# A nanobody against a bacterial DUF4242 protein

Our target was a bacterial DUF4242 domain-containing protein: MPVYAAERDLPAITMDQLAGAQRAAIETSERSTAEGRPVRYIRSMYIPSEAHVTCLFEASNAEAVRDVNERAGIPFTRIVEAMDLTP

We began with this nanobody, numbered sequentially along its chain: QVKLEESGGGLVQAGGSLRLSCAASERLSDFVGAAWFRQAPGAEREFVAVIFLFNDKTYYADSVKGRFTISRDNAKVTVYLQMNNLKREDTAVYFCAVTERFISERRPENFDYWGQGTQVTVSS

Predicted complex (target, then binder):
């Protein structure tokens, strides 16, 4: 399945809230998969100096990723197809 | 300690409208989500509506979609439920709830603070 990046600016977010958001993204992705819309959380990159988080998801389309994030209450500025380059 | 105070319940004829209010003792920005649940006699508490405060998205139970609207007023520290075109099956005690956590499901166990509830009775 293609990879998608969910980009977001999270000013004033605490580390506890960020960890909770990560858990919610994972659990909501698992529920989406069980409902027949496969979504898999891959990882996140948090840049504190920019208050910016990029989250990578594997999914069949961008709408599935959008739905997961919206259902978990997590904001995003855009969702774009990406490539997860690993060594 | 967070306190929630519901108001606006009562007796209404089918097809009528009511607006429920839930006043919170702390700023709404301190929470991730606010929701309404309801409980009919002999039934389990069921989800009605939620508003997520970080992305302003709202979600509704299928049974109320198009008829109910959840909203908030940060200045008055209040969450509302506008209920239109009320039906007999909407008769229940309505509870306001908030959570400080991001949640993956809209179940009562995922909400941290609750009001005492307000009765809504829809007559034919």
């Amino acid at each position: 399945m293609p990879v998608y990046a969910a980009e977001r600016d999270l000013p004033a977010i605490t580390m506890d809230q960020l960890a909770g958001a990560q858990r919610a993204a994972i659990e909501t992705s698992e529920r989406s998969t069980a409902e027949g819309r496969p979504v898999r959380y891959i990882r996140s990159m948090y840049i504190p100096s920019e208050a910016h988080v990029t989250c990578l998801f594997e999914a069949s389309n961008a709408e599935a990723v959008r739905d997961v994030n919206e259902r978990a209450g997590i904001p995003f500025t855009r969702i774009v197809e990406a490539m997860d380059l690993t060594p | 300690q967070v306190k929630l105070e519901e108001s606006g319940g009562g007796l209404v004829q089918a097809g009528g409208s009511l607006r429920l209010s839930c006043a919170a003792s702390e700023r709404l920005s301190d929470f991730v989500g606010a929701a309404w649940f309801r409980q009919a006699p002999g039934a389990e508490r069921e989800f009605v509506a939620v508003i997520f405060l970080f992305n302003d998205k709202t979600y509704y139970a299928d049974s109320v979609k198009g008829r109910f609207t959840i909203s908030r007023d940060n200045a008055k520290v209040t969450v509302y439920l506008q209920m239109n075109n009320l039906k007999r099956e909407d008769t229940a005690v309505y509870f306001c709830a908030v959570t400080e956590r991001f949640i993956s499901e809209r179940r009562p166990e995922n909400f941290d603070y609750w009001g005492q509830g307000t009765q809504v009775t829809v007559s034919s």

Every structure and binding effect you will meet was computed, and none was measured.

The nanobody sat across target helices and neighboring loops. In CDR2, F52, F54 and N55 lay against the target's G73 to P75 stretch, K57 formed a salt bridge with E70, and Y59 lay against E70 and R71, hydrogen bonding to their backbone. In CDR3, F102 touched the target's Q17, G20, A21, G73 and I74, while S104, E105 and R106 made contacts around E27, T28, R31 and R71. Each step was compared with the baseline, the best design up to then.

## Both loops and the target's helices

Our first step combined Y59K, F102H and R106I, and this sequence was predicted to bind far more loosely. The model could not place it reliably. Two aromatic contacts and a hydrogen bond donor had been altered together, so we could blame no single change.

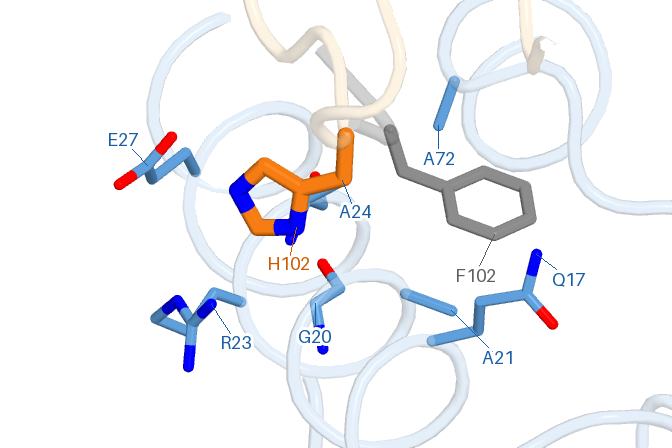
F102H overlaid on the earlier pose near target Q17, A21 and A24, with the old side chain gray, the new one orange and target residues blue. Dashes in these pictures mark polar contacts in a single prediction; the discussion ignores those that don't recur across predictions.

Next came D56G, Y59W and R107G. So, this variant versus the baseline: it was predicted to bind tighter, and all three changes were carried forward. Binder positions 56 and 107 had no lasting target contact before or after. W59 still lay against the target's E70 and R71, keeping the backbone hydrogen bond to E70 but losing the one to R71, and the binder's F54 now reached I13. The broader tryptophan ring may have covered those long side chains better, but it was never tested alone.

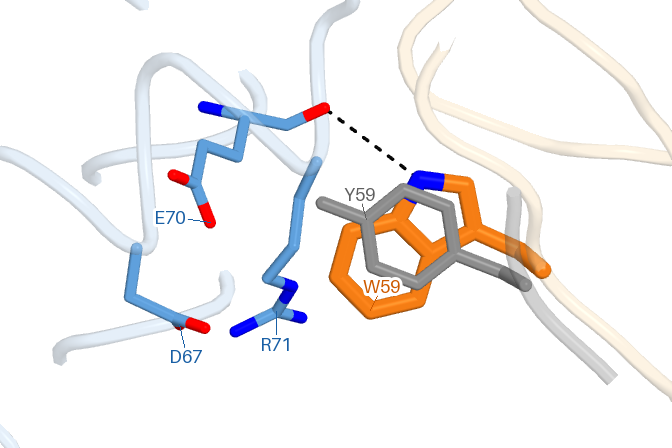
Y59W beside target D67, E70 and R71.

For predicted binding, S104R was very harmful, leaving no dependable pose. The small serine had hydrogen bonded to the target's E27 and, through its backbone, to R31. Arginine might seem a natural partner for glutamate, but it was probably too bulky here and brought positive charge near R31.

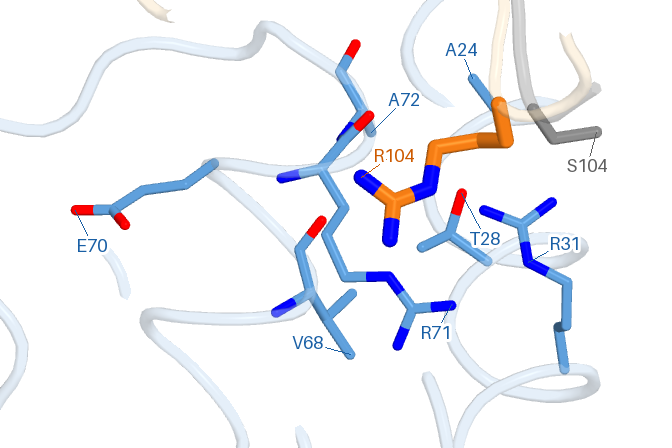
S104R overlaid on the earlier pose near target T28, R31 and R71.

The sequence containing G56D was predicted to bind about as tightly as the baseline, so we kept glycine. Neither residue held a contact with the target, although the binder's F54 picked up Q17. Since this reversed one of our three earlier changes, that gain more likely came from Y59W, R107G or both.

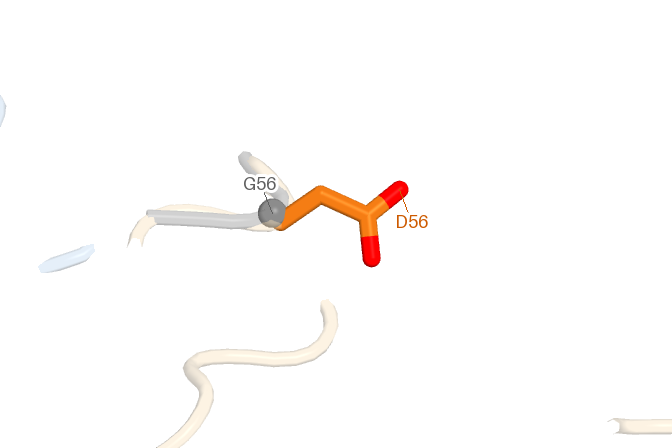
G56D, with no target residue near enough to be drawn.

## The surface around target A21 and G73

So, F102Y versus the baseline: the variant was predicted to bind more weakly. Phenylalanine had touched the target's I13, Q17, G20, A21, G73 and I74. Tyrosine lost I13, Q17 and G20 and gained P75, while the binder's F54 let go of I13, and N55 of G73 and P75. The added hydroxyl apparently shifted the ring on this largely nonpolar surface and disturbed CDR2.

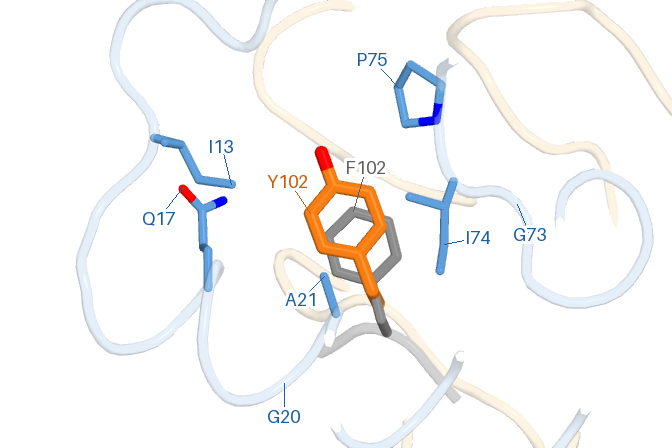
F102Y among target I13, Q17, A21, G73 and P75.

Together, V32T, F52L and F102H were computed to be very harmful, and no clear binding arrangement emerged. V32, in CDR1, had touched the target's Q17, and both phenylalanines had rested on G73. Losing nonpolar surface was a plausible cause, though we could not divide it among the three.

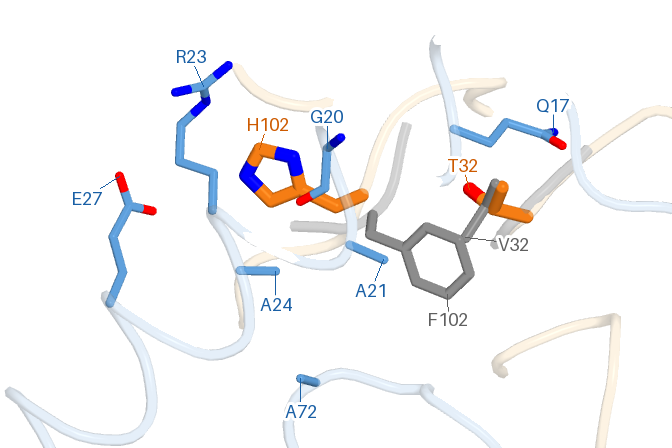
F102H and V32T overlaid on the earlier pose near target Q17, G20 and A21.

The sequence containing F102S was predicted to bind much more loosely, with no settled pose. A small, polar serine presumably could not bridge from the target's A21 helix to I74 as the ring had.

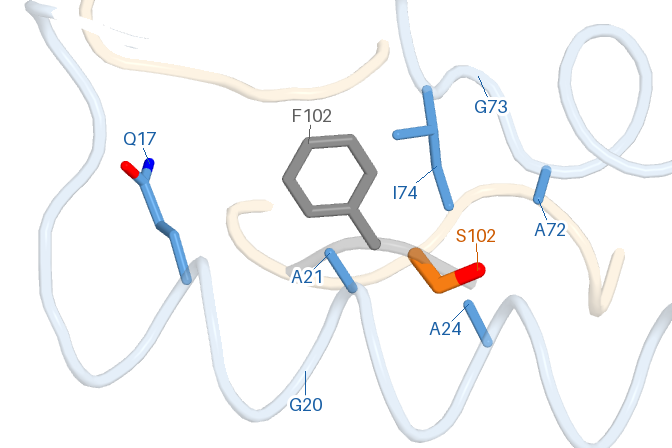
F102S overlaid on the earlier pose near target A21, G73 and I74.

Then F52L on its own versus the baseline: predicted binding was far weaker, and the placement uncertain. F52 had touched only the target's G73, so its contacts hardly foretold this. Glycine leaves the backbone exposed, and a flat ring may cover it better than a branched leucine; the ring may also have supported the binder's own loops.

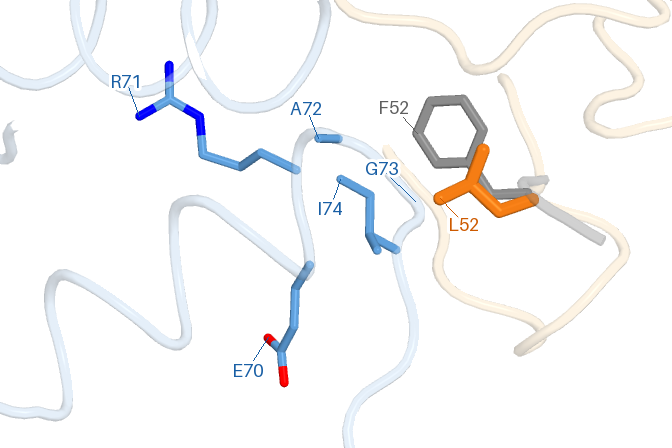
F52L overlaid on the earlier pose near target A72, G73 and I74.

For modelled binding, I103Q, S104I and R106A together were very harmful, and the complex could not be placed with confidence. I103 had only grazed the target's A24 and A72. The other two changes removed side chains that had hydrogen bonded to E27 and the R71 backbone, which may have mattered more.

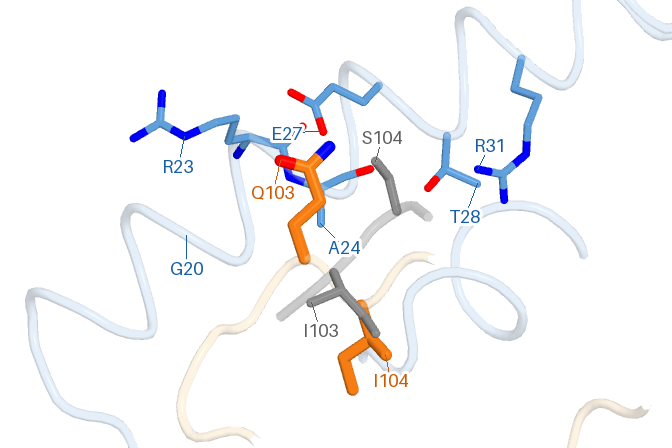
S104I and I103Q overlaid on the earlier pose near target A24, E27 and R31.

The sequence containing F52R was expected to bind far more loosely, and it found no reliable pose. A flexible, charged side chain was evidently no better a substitute than leucine for the ring over the target's G73.

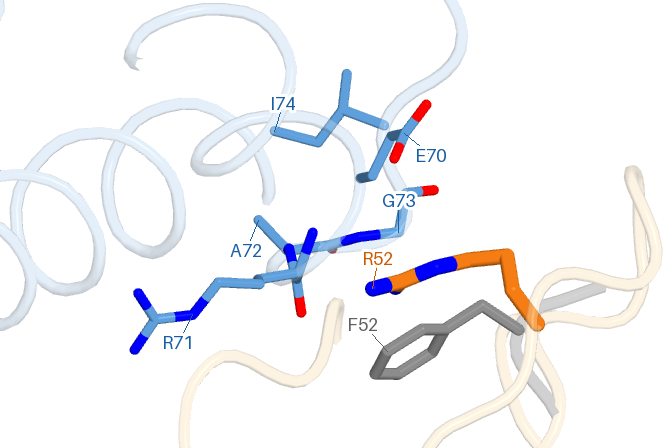
F52R overlaid on the earlier pose near target E70, R71 and G73.

## Along target E70 to P75

So, N55Q, W59H and S104Q versus the baseline: the variant was predicted to bind far more weakly, with its position unresolved. N55 had fitted against the target's G73, I74 and P75, W59 against E70 and R71, and S104 against E27. Lengthening two short side chains while shrinking a ring could have spoiled any of these fits.

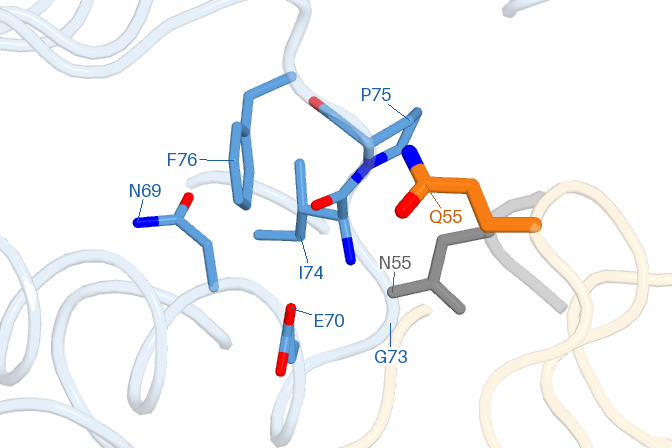
N55Q overlaid on the earlier pose near target E70, G73 and P75.

For predicted binding, F52P, F54R and R106E were together very harmful, and no trustworthy pose remained. Glutamate at 106 might have suited the target's nearby R31, but we had also lost the rings on G73 and on I13 and P75, so its own effect stayed hidden.

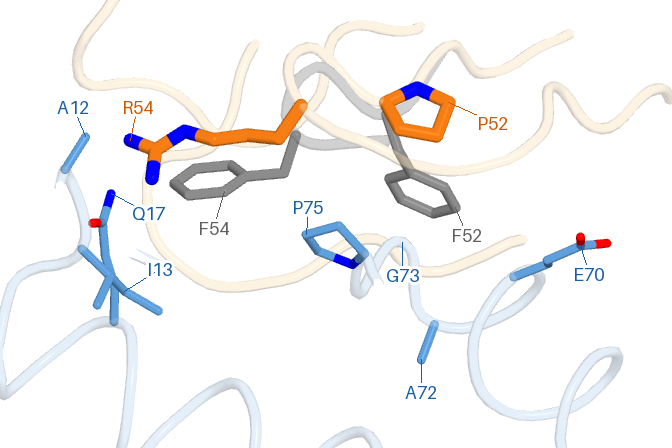
F54R and F52P overlaid on the earlier pose near target I13, G73 and P75.

The sequence containing F102V was computed to bind much more loosely and could not be positioned reliably. Valine was nonpolar, but probably too short to span the target's Q17, A21 and I74.

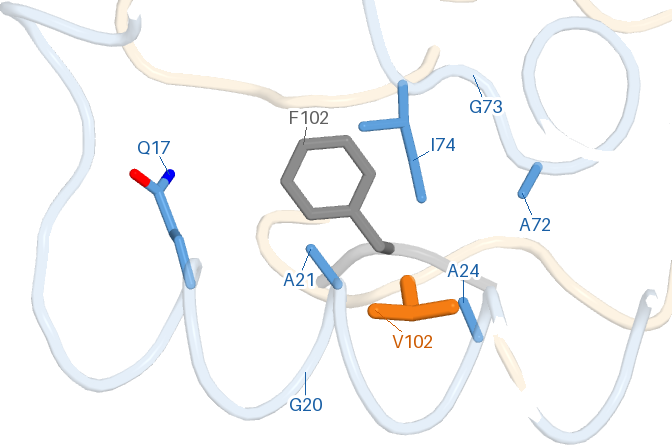
F102V overlaid on the earlier pose near target Q17, A21 and I74.

## The flanks at target R31 and I13

So, R106Y versus the baseline: the variant was predicted to bind tighter, and it became our baseline. Arginine had hydrogen bonded to the backbone of the target's R71, but sat close to the similarly charged R31. Tyrosine kept that bond and, we inferred, relieved the repulsion. The earlier substitutions here had also removed the positive charge, but they could not donate that bond and came with other changes.

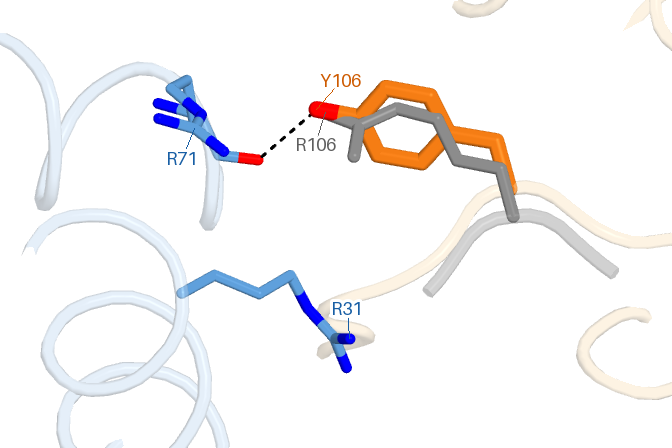
R106Y beside target R31 and R71.

For predicted binding, N55R was very harmful, leaving the pose undetermined. The compact asparagine had nestled against the target's G73, I74 and P75, where a long, charged arginine probably lacked room.

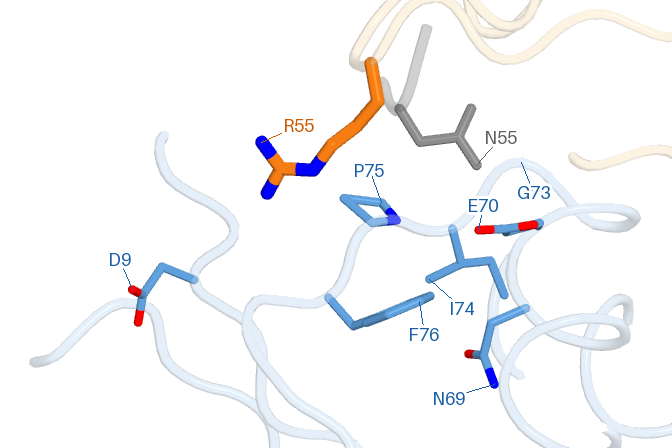
N55R overlaid on the earlier pose near target G73, I74 and P75.

The sequence containing F54W was predicted to bind more tightly, and we carried it forward. In this baseline F54 touched only the target's P75, whereas tryptophan reached L10 and I13 as well. Its larger ring likely buried more of this hydrophobic patch.

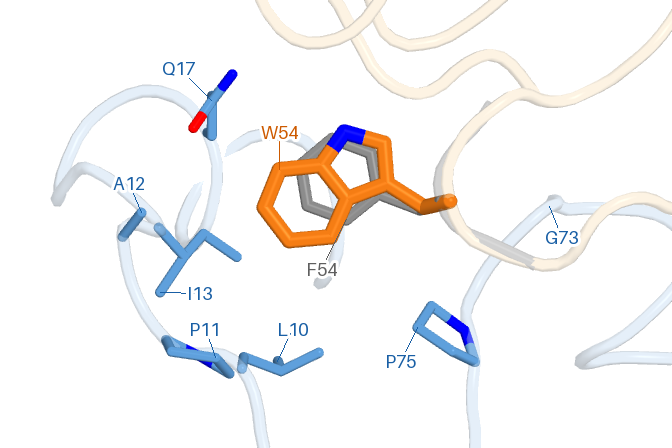
F54W beside target L10, I13 and P75.

And F102I versus the baseline: predicted binding was far weaker, with no convincing pose. Isoleucine replaced the ring that lay on the target's Q17, A21, G73 and I74. As with valine, hydrophobicity alone seemed insufficient without phenylalanine's flat shape and reach.

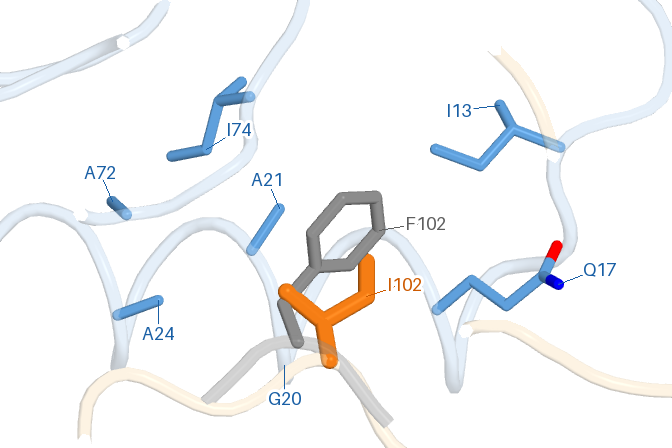
F102I overlaid on the earlier pose near target Q17, A21 and I74.

## The whole interface

Our best design carried F54W, D56G, Y59W, R106Y and R107G. It had a confidently modelled interface and was predicted to bind far better than the start.

Its sequence was: QVKLEESGGGLVQAGGSLRLSCAASERLSDFVGAAWFRQAPGAEREFVAVIFLWNGKTWYADSVKGRFTISRDNAKVTVYLQMNNLKREDTAVYFCAVTERFISEYGPENFDYWGQGTQVTVSS

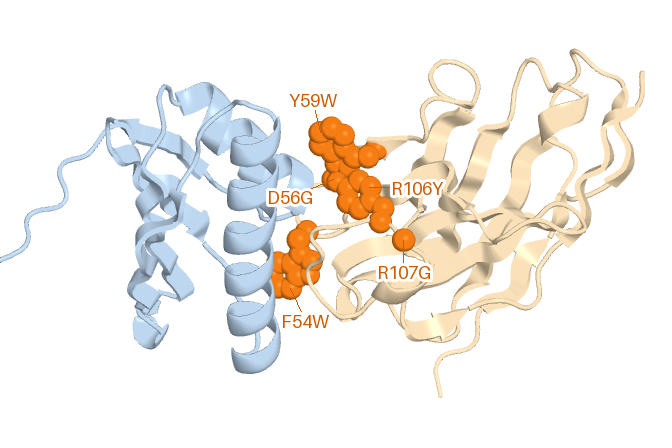
The final complex, with the target pale blue, the binder pale orange and side chains differing from the start as orange spheres.

So what did this target want? The predictions favored aromatic rings on its nonpolar surfaces: phenylalanine at binder position 102 between A21 and I74, phenylalanine at 52 over G73, and tryptophan at 54 against L10, I13 and P75. Tryptophan at 59 lay along E70 and R71, though its individual contribution remained unproven.

Around those rings, they favored short polar residues: N55, which finally hydrogen bonded to the target's E70 backbone, and S104, bonded to E27. At 106 they preferred a neutral tyrosine that could still bond to the R71 backbone. The binder's K57 and E105 stayed against E70 and R31, respectively, but were never varied, and position 56 accepted glycine or aspartate.

The predictions argued against replacing either phenylalanine, even with tyrosine at 102 or leucine at 52, against arginine at 55 or 104, and against positive charge beside the target's R31.